A nanobody against a polyketide cyclase

The surface covered on this polyketide cyclase from Streptomycetaceae comprised a helix, neighboring loops and short stretches of strand, with acidic side chains bordering a leucine-rich patch. All structures and binding outcomes described here were computed, not measured.

Target sequence: MPTLSVIAAIDVPAARIWEAVGDFEDPSAWHPWPVDEHTGDERRLRTPDGTTVRERLVEHDAAGHSYRYRALDGLPLSGRLALESIAGGTMCLVVWSVRFESAPAEQLPLLRELEHAVLRPGLRSLREAFG

Starting nanobody: EVQLVESGGGLVQAGGSLRLSCAASGSISRIILMGWYRQAPGKQRVVVASIASDGSTYYSNSVKGRFTISRDNAKNTVYLQMNSLKPEDTAVYYCWLYNSSLRRYWGQGTQVTVSS

This is the structural model for those sequences.
Amino acid sequence: MPTLSVIAAIDVPAARIWEAVGDFEDPSAWHPWPVDEHTGDERRLRTPDGTTVRERLVEHDAAGHSYRYRALDGLPLSGRLALESIAGGTMCLVVWSVRFESAPAEQLPLLRELEHAVLRPGLRSLREAFG
Amino acid sequence: EVQLVESGGGLVQAGGSLRLSCAASGSISRIILMGWYRQAPGKQRVVVASIASDGSTYYSNSVKGRFTISRDNAKNTVYLQMNSLKPEDTAVYYCWLYNSSLRRYWGQGTQVTVSS
């Protein structure tokens, strides 16, 4: 199962970043796809062509600063956002990962598109908001 | 909406060649990946080849070395050059693409028949 992970280091404690990213249902401050609507465990994101993708929360660990989710339509993807404290708690690594549930080799370039269009811009937005 | 139109199918003798084309039209966001699947009678649809916008390619083992996929990004068109055709290549060939929203579209299919 190929997994794509993007990492950003931010010069603030993980708890500070968690205030911005820990709300799975509304990532509008940093996710490059606008939030169309959300409930407690689902979010609906608008893609570039105007259609939507729904994602459902699978696990949420507020004390550990992480959550996992999966796509309900479109590509069969699962994702994880996790924060790791470093530098004695003064800095945070933000790790955003996605994986195909099944990954036919002919579709692997789609992970590269997710990296460049979603994951890296999203983490860049977080870094800019705290830097 | 996106429409995919395949062409170039037909009847050919074993050992011969065909070139399939597939043009995408309609309300098209940026195309990330285009490719071909095929479905033989009574069998499941299986991958043939794909090509990404940066030119990187994938081929199934059954066609590697005999088929070449290419694309013309300006025309939103993908091509499949099929050489050294075998009766086992007989199938309906379906074009597909993924756009920048990671949404997939299918063509209607074009019949390729390879006689022995």
């Amino acid at each position: 199962m190929p997994t794509l992970s993007v990492i950003a280091a931010i010069d603030v404690p993980a708890a500070r970043i968690w205030e911005a990213v820990g709300d799975f249902e509304d990532p509008s401050a940093w996710h490059p796809w606008p939030v169309d609507e959300h409930t407690g465990d689902e979010r609906r994101l608008r893609t570039p062509d105007g259609t939507t993708v729904r994602e459902r929360l699978v696990e949420h660990d507020a004390a550990g600063h992480s959550y996992r989710y999966r796509a309900l339509d479109g590509l069969p993807l699962s994702g994880r956002l996790a924060l790791e404290s470093i530098a004695g708690g003064t800095m945070c690594l933000v790790v955003w990962s996605v994986r195909f549930e099944s990954a036919p080799a002919e579709q692997l370039p789609l992970l590269r598109e997710l990296e460049h269009a979603v994951l890296r811009p999203g983490l860049r937005s977080l870094r800019e908001a705290f830097g | 909406e996106v429409q995919l139109v395949e062409s170039g199918g037909g009847l050919v003798q074993a050992g011969g060649s065909l070139r399939l084309s597939c043009a995408a039209s309609g309300s098209i966001s940026r195309i990330i990946l285009m490719g071909w699947y095929r479905q033989a009678p009574g069998k499941q649809r299986v991958v043939v080849a794909s090509i990404a916008s940066d030119g990187s390619t994938y081929y199934s083992n059954s066609v590697k070395g005999r088929f070449t996929i290419s694309r013309d990004n300006a025309k939103n068109t993908v091509y499949l050059q099929m050489n050294s055709l075998k009766p086992e290549d007989t199938a309906v060939y379906y074009c597909w693409l993924y756009n920048s929203s990671l949404r997939r579209y299918w063509g209607q299919g074009t019949q390729v028949t390879v006689s022995s």

Numbering ran sequentially along each chain, following no antibody scheme. Each mutant was made from the incumbent, the best design so far, and compared with it.

The first mutant changed leucine 102 to alanine in CDR3, where the leucine lay against target Leu75, Leu110, Glu113 and Leu114. Modeling suggested that the binder lost much of its affinity. No reliable bound arrangement emerged, probably because a methyl group could not fill this largely hydrophobic site.

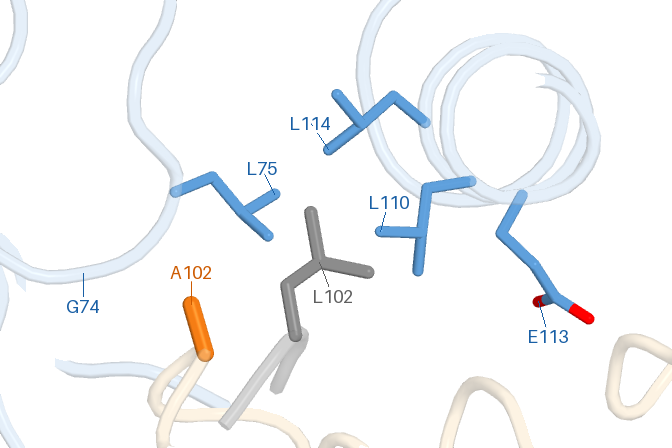
Leucine 102 to alanine, with the old side chain gray, the new one orange, and target Gly74, Leu75, Leu110, Glu113 and Leu114 blue. These views use one predicted model apiece and draw its polar contacts as dashes; only those that persist from model to model count as bonds in the text.

Isoleucine 32 to leucine in CDR1 came with arginine 103 to lysine in CDR3. The isoleucine rested on target Leu110 and Glu113, while the arginine grazed Asp49 and Thr51. If tested, this pair should come out far behind the incumbent. It could not be placed confidently, leaving the cost of such conservative edits unexplained.

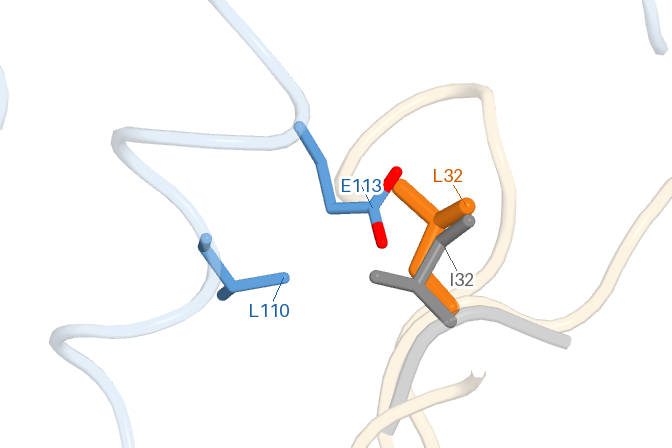
Isoleucine 32 to leucine, beside target Leu110 and Glu113.

Another mutant changed that same isoleucine 32 to phenylalanine, along with serine 56 to aspartate at a CDR2 position lacking steady contacts. It was predicted to bind more strongly, and it became the incumbent. Phe32 extended its reach to target Leu114 and Ala117, whereas Asp56 only brushed Pro109. CDR1 also gained hydrogen bonds to target Pro48 and Asp49, although its Arg30 lost a salt bridge to Glu113. Broader coverage of the helix plausibly helped, but neither edit was tried alone.

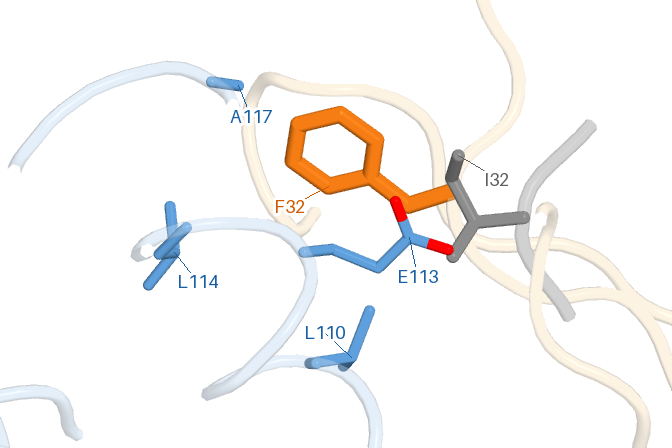
Isoleucine 32 to phenylalanine, with target Leu110, Glu113, Leu114 and Ala117.

On that helix contact, phenylalanine 32 to tyrosine was combined with tyrosine 58 to lysine, replacing a CDR2 ring that touched target Ala105 and Glu106. Modeling suggested that the binder roughly retained its affinity, and the incumbent stayed. Tyr32 kept the helix contacts except target Leu114, and Lys58 lay against Pro109. Either aromatic ring seemed acceptable at position 32.

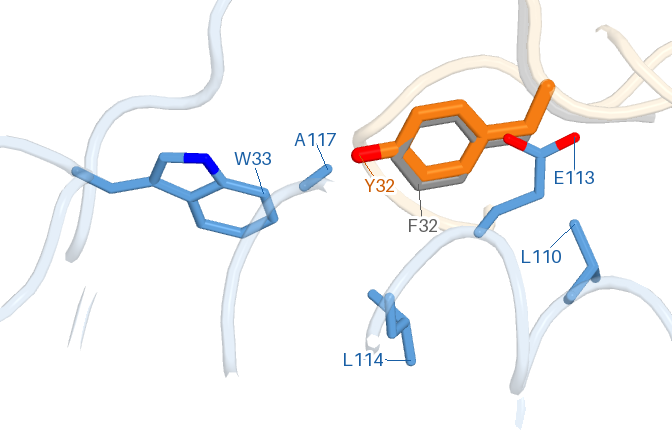
Phenylalanine 32 to tyrosine, among target Trp33, Leu110, Glu113, Leu114 and Ala117.

Phenylalanine 32 to asparagine was then paired with tryptophan 96 to histidine in CDR3, where the indole leaned on target Glu106. In a test, this mutant should fall behind the incumbent. Asn32 merely skimmed target Leu110 and Glu113, and His96 made no lasting contact. Smaller, more polar side chains probably sacrificed packing at one or both sites.

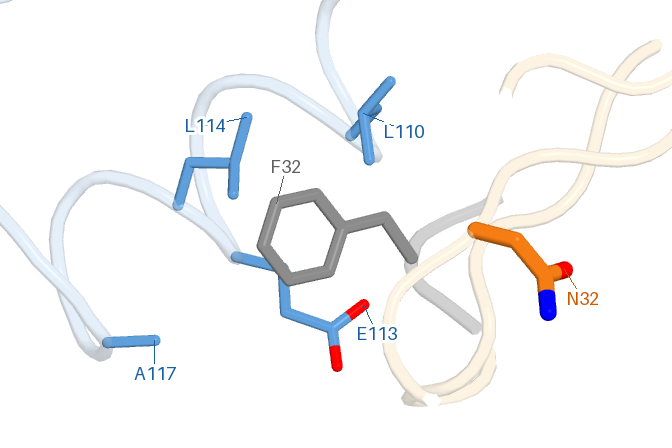
Phenylalanine 32 to asparagine, near target Leu110, Glu113, Leu114 and Ala117.

Serine 29 to glycine altered a CDR1 residue that hydrogen-bonded to target Asp49 and the backbone of Pro48. This mutant was expected to bind more weakly than the incumbent. Gly29 lost these bonds, even the one made through its own backbone, perhaps because glycine loosened the loop.

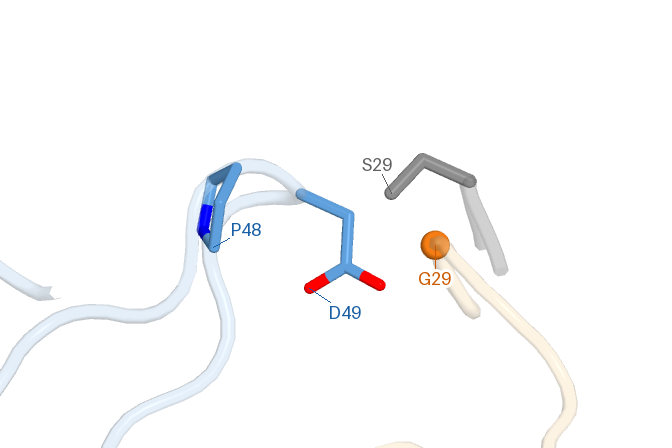
Serine 29 to glycine, beside target Pro48 and Asp49.

In CDR2, serine 53 to lysine accompanied aspartate 56 to glycine. The serine hydrogen-bonded to target Glu113 through both side chain and backbone, while the aspartate hardly reached Pro109. Modeling suggested that the binder lost affinity. Lys53 kept only the backbone bond, forming no salt bridge, and Gly56 grazed target Arg112. The missing hydroxyl or added flexibility may have been responsible.

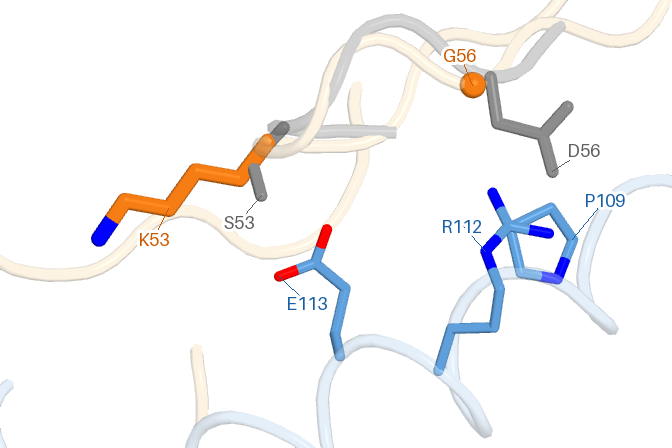
Serine 53 to lysine and aspartate 56 to glycine, with target Pro109, Arg112 and Glu113.

Serine 29 to arginine and tyrosine 58 to aspartate revisited the contacts with target Pro48 and Asp49, and with Ala105 and Glu106, respectively. If tested, this mutant should come out ahead, and both edits were carried forward. Arg29 lay against target Asp49 and preserved the backbone hydrogen bond, while Asp58 scarcely met Pro109. Binder Leu33 gained packing against target Glu106 and a backbone hydrogen bond to Glu113, though binder Phe32 left Leu110 and binder Ser50 released Glu106. The benefit may have come from this resettling and could not be assigned to either edit.

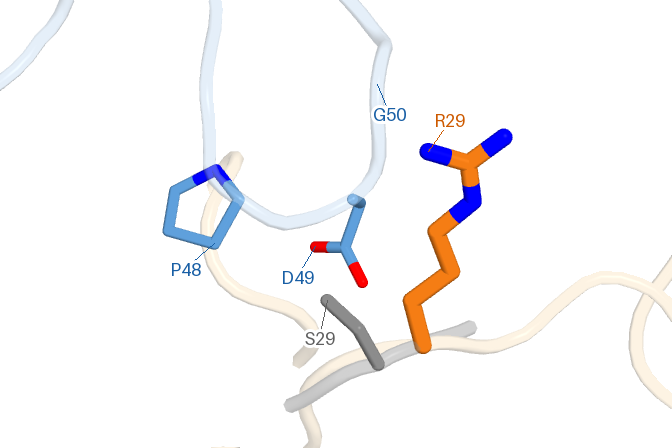
Serine 29 to arginine, near target Pro48, Asp49 and Gly50.

Next came serine 100 to threonine in CDR3, where the serine hydrogen-bonded to target Thr47 and Asp49 and touched Pro48. The mutant was predicted to show stronger binding, and it became the incumbent. Thr100 kept those contacts and added packing against target Asp49, while binder Leu102 gained a main-chain hydrogen bond with target Leu75. The extra methyl group likely tightened the fit while leaving the hydroxyl at work.

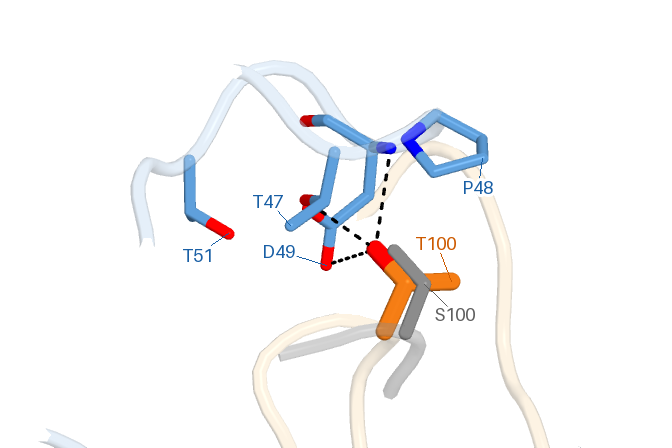
Serine 100 to threonine, among target Thr47, Pro48, Asp49 and Thr51.

Asparagine 99 to aspartate changed the adjacent residue, which lightly touched target Asp49 and Thr51. Modeling suggested a large loss of affinity. Asp99 remained near target Asp49, and binder Thr100 lost its Pro48 packing and a backbone hydrogen bond to Asp49. Repulsion between carboxylates was the likely cause, and a new salt bridge from binder Asp58 to target Arg112 evidently did not compensate.

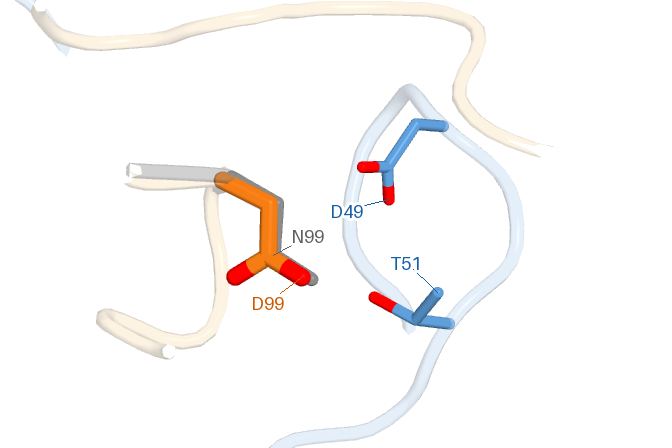
Asparagine 99 to aspartate, beside target Asp49 and Thr51.

Arginine 29 to phenylalanine was joined by alanine 52 to tryptophan in CDR2. The arginine rested on target Asp49, and the alanine just reached Glu113. If tested, this pair should trail the incumbent by a wide margin. No dependable complex was obtained, so crowding by the bulky indole remained a conjecture.

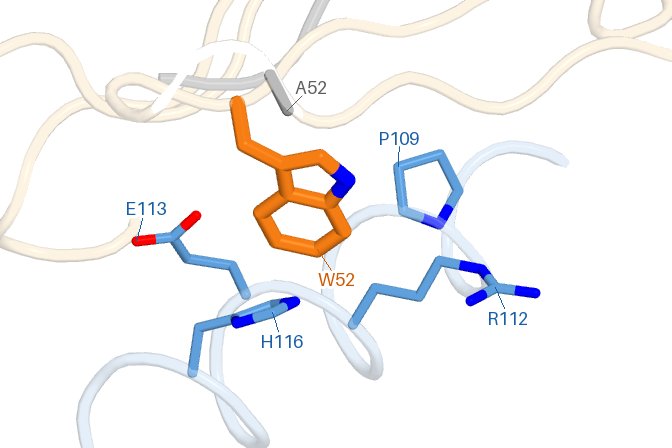
Alanine 52 to tryptophan, with target Pro109, Arg112, Glu113 and His116.

Alanine 52 to lysine and tryptophan 96 to asparagine replaced the residues beside target Glu113 and Glu106, respectively. This mutant was expected to bind far more weakly. Its placement was uncertain, but the lysine may have lacked room, or the indole's packing may have been missed.

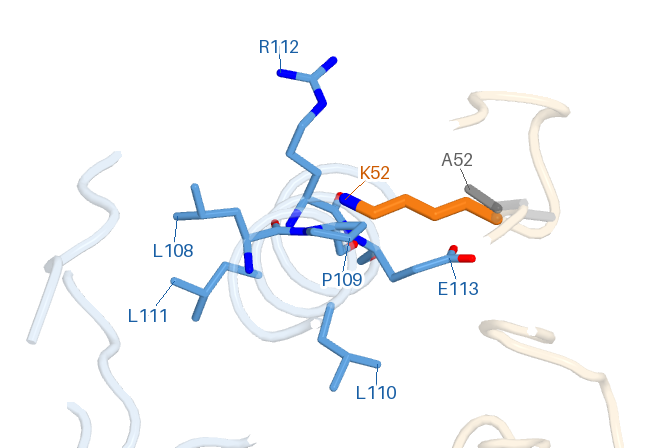
Alanine 52 to lysine, overlaid on the incumbent's pose beside target Leu108 through Glu113.

Phenylalanine 32 to serine came with arginine 104 to aspartate in CDR3. The ring covered target Glu113 and Ala117, and the arginine formed a salt bridge with Glu106. Modeling suggested that affinity fell sharply. No trustworthy contacts could be read, although removing the ring and facing an acid with another acid were both plausible causes.

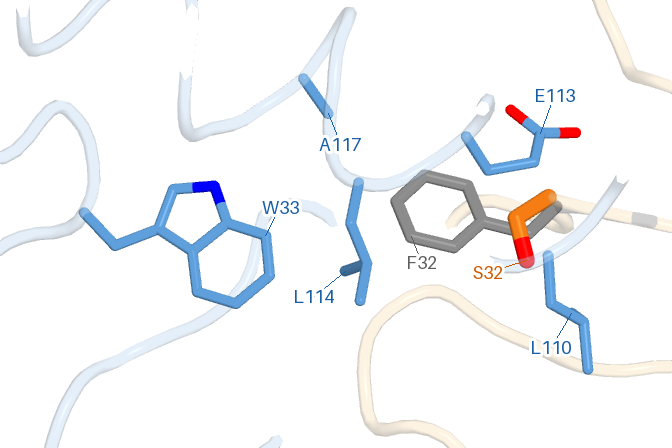
Phenylalanine 32 to serine, overlaid on the incumbent's pose with target Trp33, Leu110, Glu113, Leu114 and Ala117.

Serine 53 to glutamate was combined with tyrosine 98 to phenylalanine in CDR3. The serine hydrogen-bonded to target Glu113, while the tyrosine lay against Leu75, Leu110 and Glu106, hydrogen-bonding to the last. In a test, the pair should finish far behind the incumbent. The binding geometry was unresolved, but each edit removed a hydroxyl serving a target carboxylate, and Glu53 may have added repulsion.

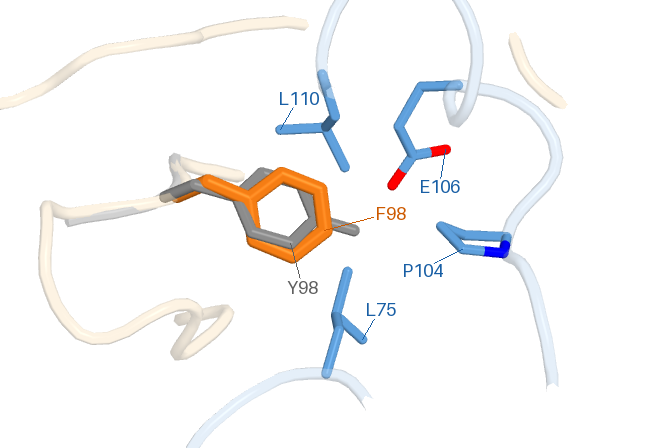
Tyrosine 98 to phenylalanine, overlaid on the incumbent's pose with target Leu75, Pro104, Glu106 and Leu110.

Aspartate 54 to serine in CDR2 accompanied serine 101 to lysine in CDR3. The aspartate brushed target His116, and Ser101 hydrogen-bonded to target Thr51. This mutant was predicted to show much weaker binding. Lys101 spread over target Thr51, Thr52, Val53 and Asp73, but binder Leu33 and Ser53 lost their backbone hydrogen bonds to target Glu113. Accommodating the lysine may have shifted the binder on the helix, though the edits were not separated.

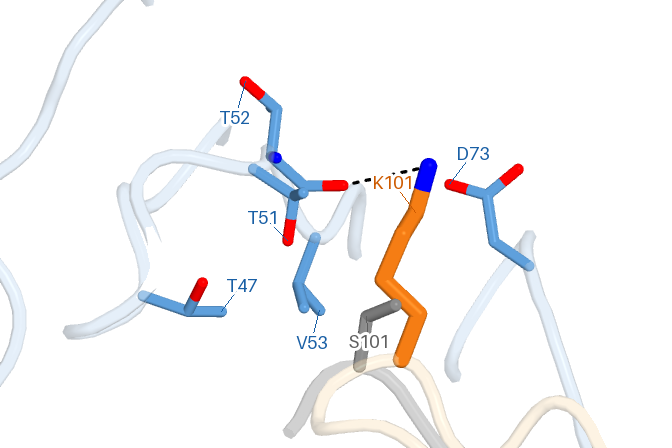
Serine 101 to lysine, among target Thr47, Thr51, Thr52, Val53 and Asp73.

The best design overall carried serine 29 to arginine, isoleucine 32 to phenylalanine, serine 56 to aspartate, tyrosine 58 to aspartate and serine 100 to threonine. It was predicted to bind far better than the starting nanobody, with a confidently modeled interface.

Final nanobody: EVQLVESGGGLVQAGGSLRLSCAASGSIRRIFLMGWYRQAPGKQRVVVASIASDGDTDYSNSVKGRFTISRDNAKNTVYLQMNSLKPEDTAVYYCWLYNTSLRRYWGQGTQVTVSS

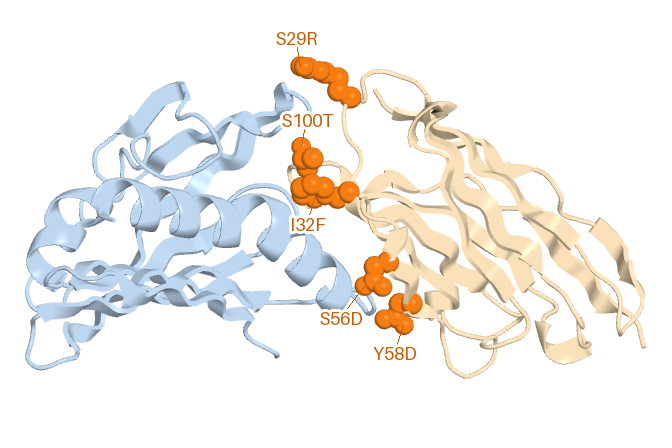
The final complex, with the target pale blue, the binder pale orange and side chains differing from the start as orange spheres.

The predictions favored a binder that covered the target's hydrophobic patch and supplied partners for the surrounding acids. On the binder, coverage came from a full-sized aliphatic side chain at 102, an aromatic ring at 32, and Leu33 and Tyr98. Target Glu106 was met by binder Tyr37, Trp96, Tyr98 and Arg104, target Glu113 by binder Ser53 and the Leu33 backbone, and target Asp73 by binder Arg103. Around target Asp49, the preferred binder had threonine at 100, neutral asparagine at 99, a small hydroxyl side chain at 101 and arginines at 29 and 30.

Single edits argued against shrinking binder position 102, placing an acid at 99 or putting glycine at 29. Paired edits argued, less specifically, against small polar residues at 32, smaller ones at 96, long side chains at 52, 53 or 101, and removing the hydroxyl at 98 or the positive charge at 104.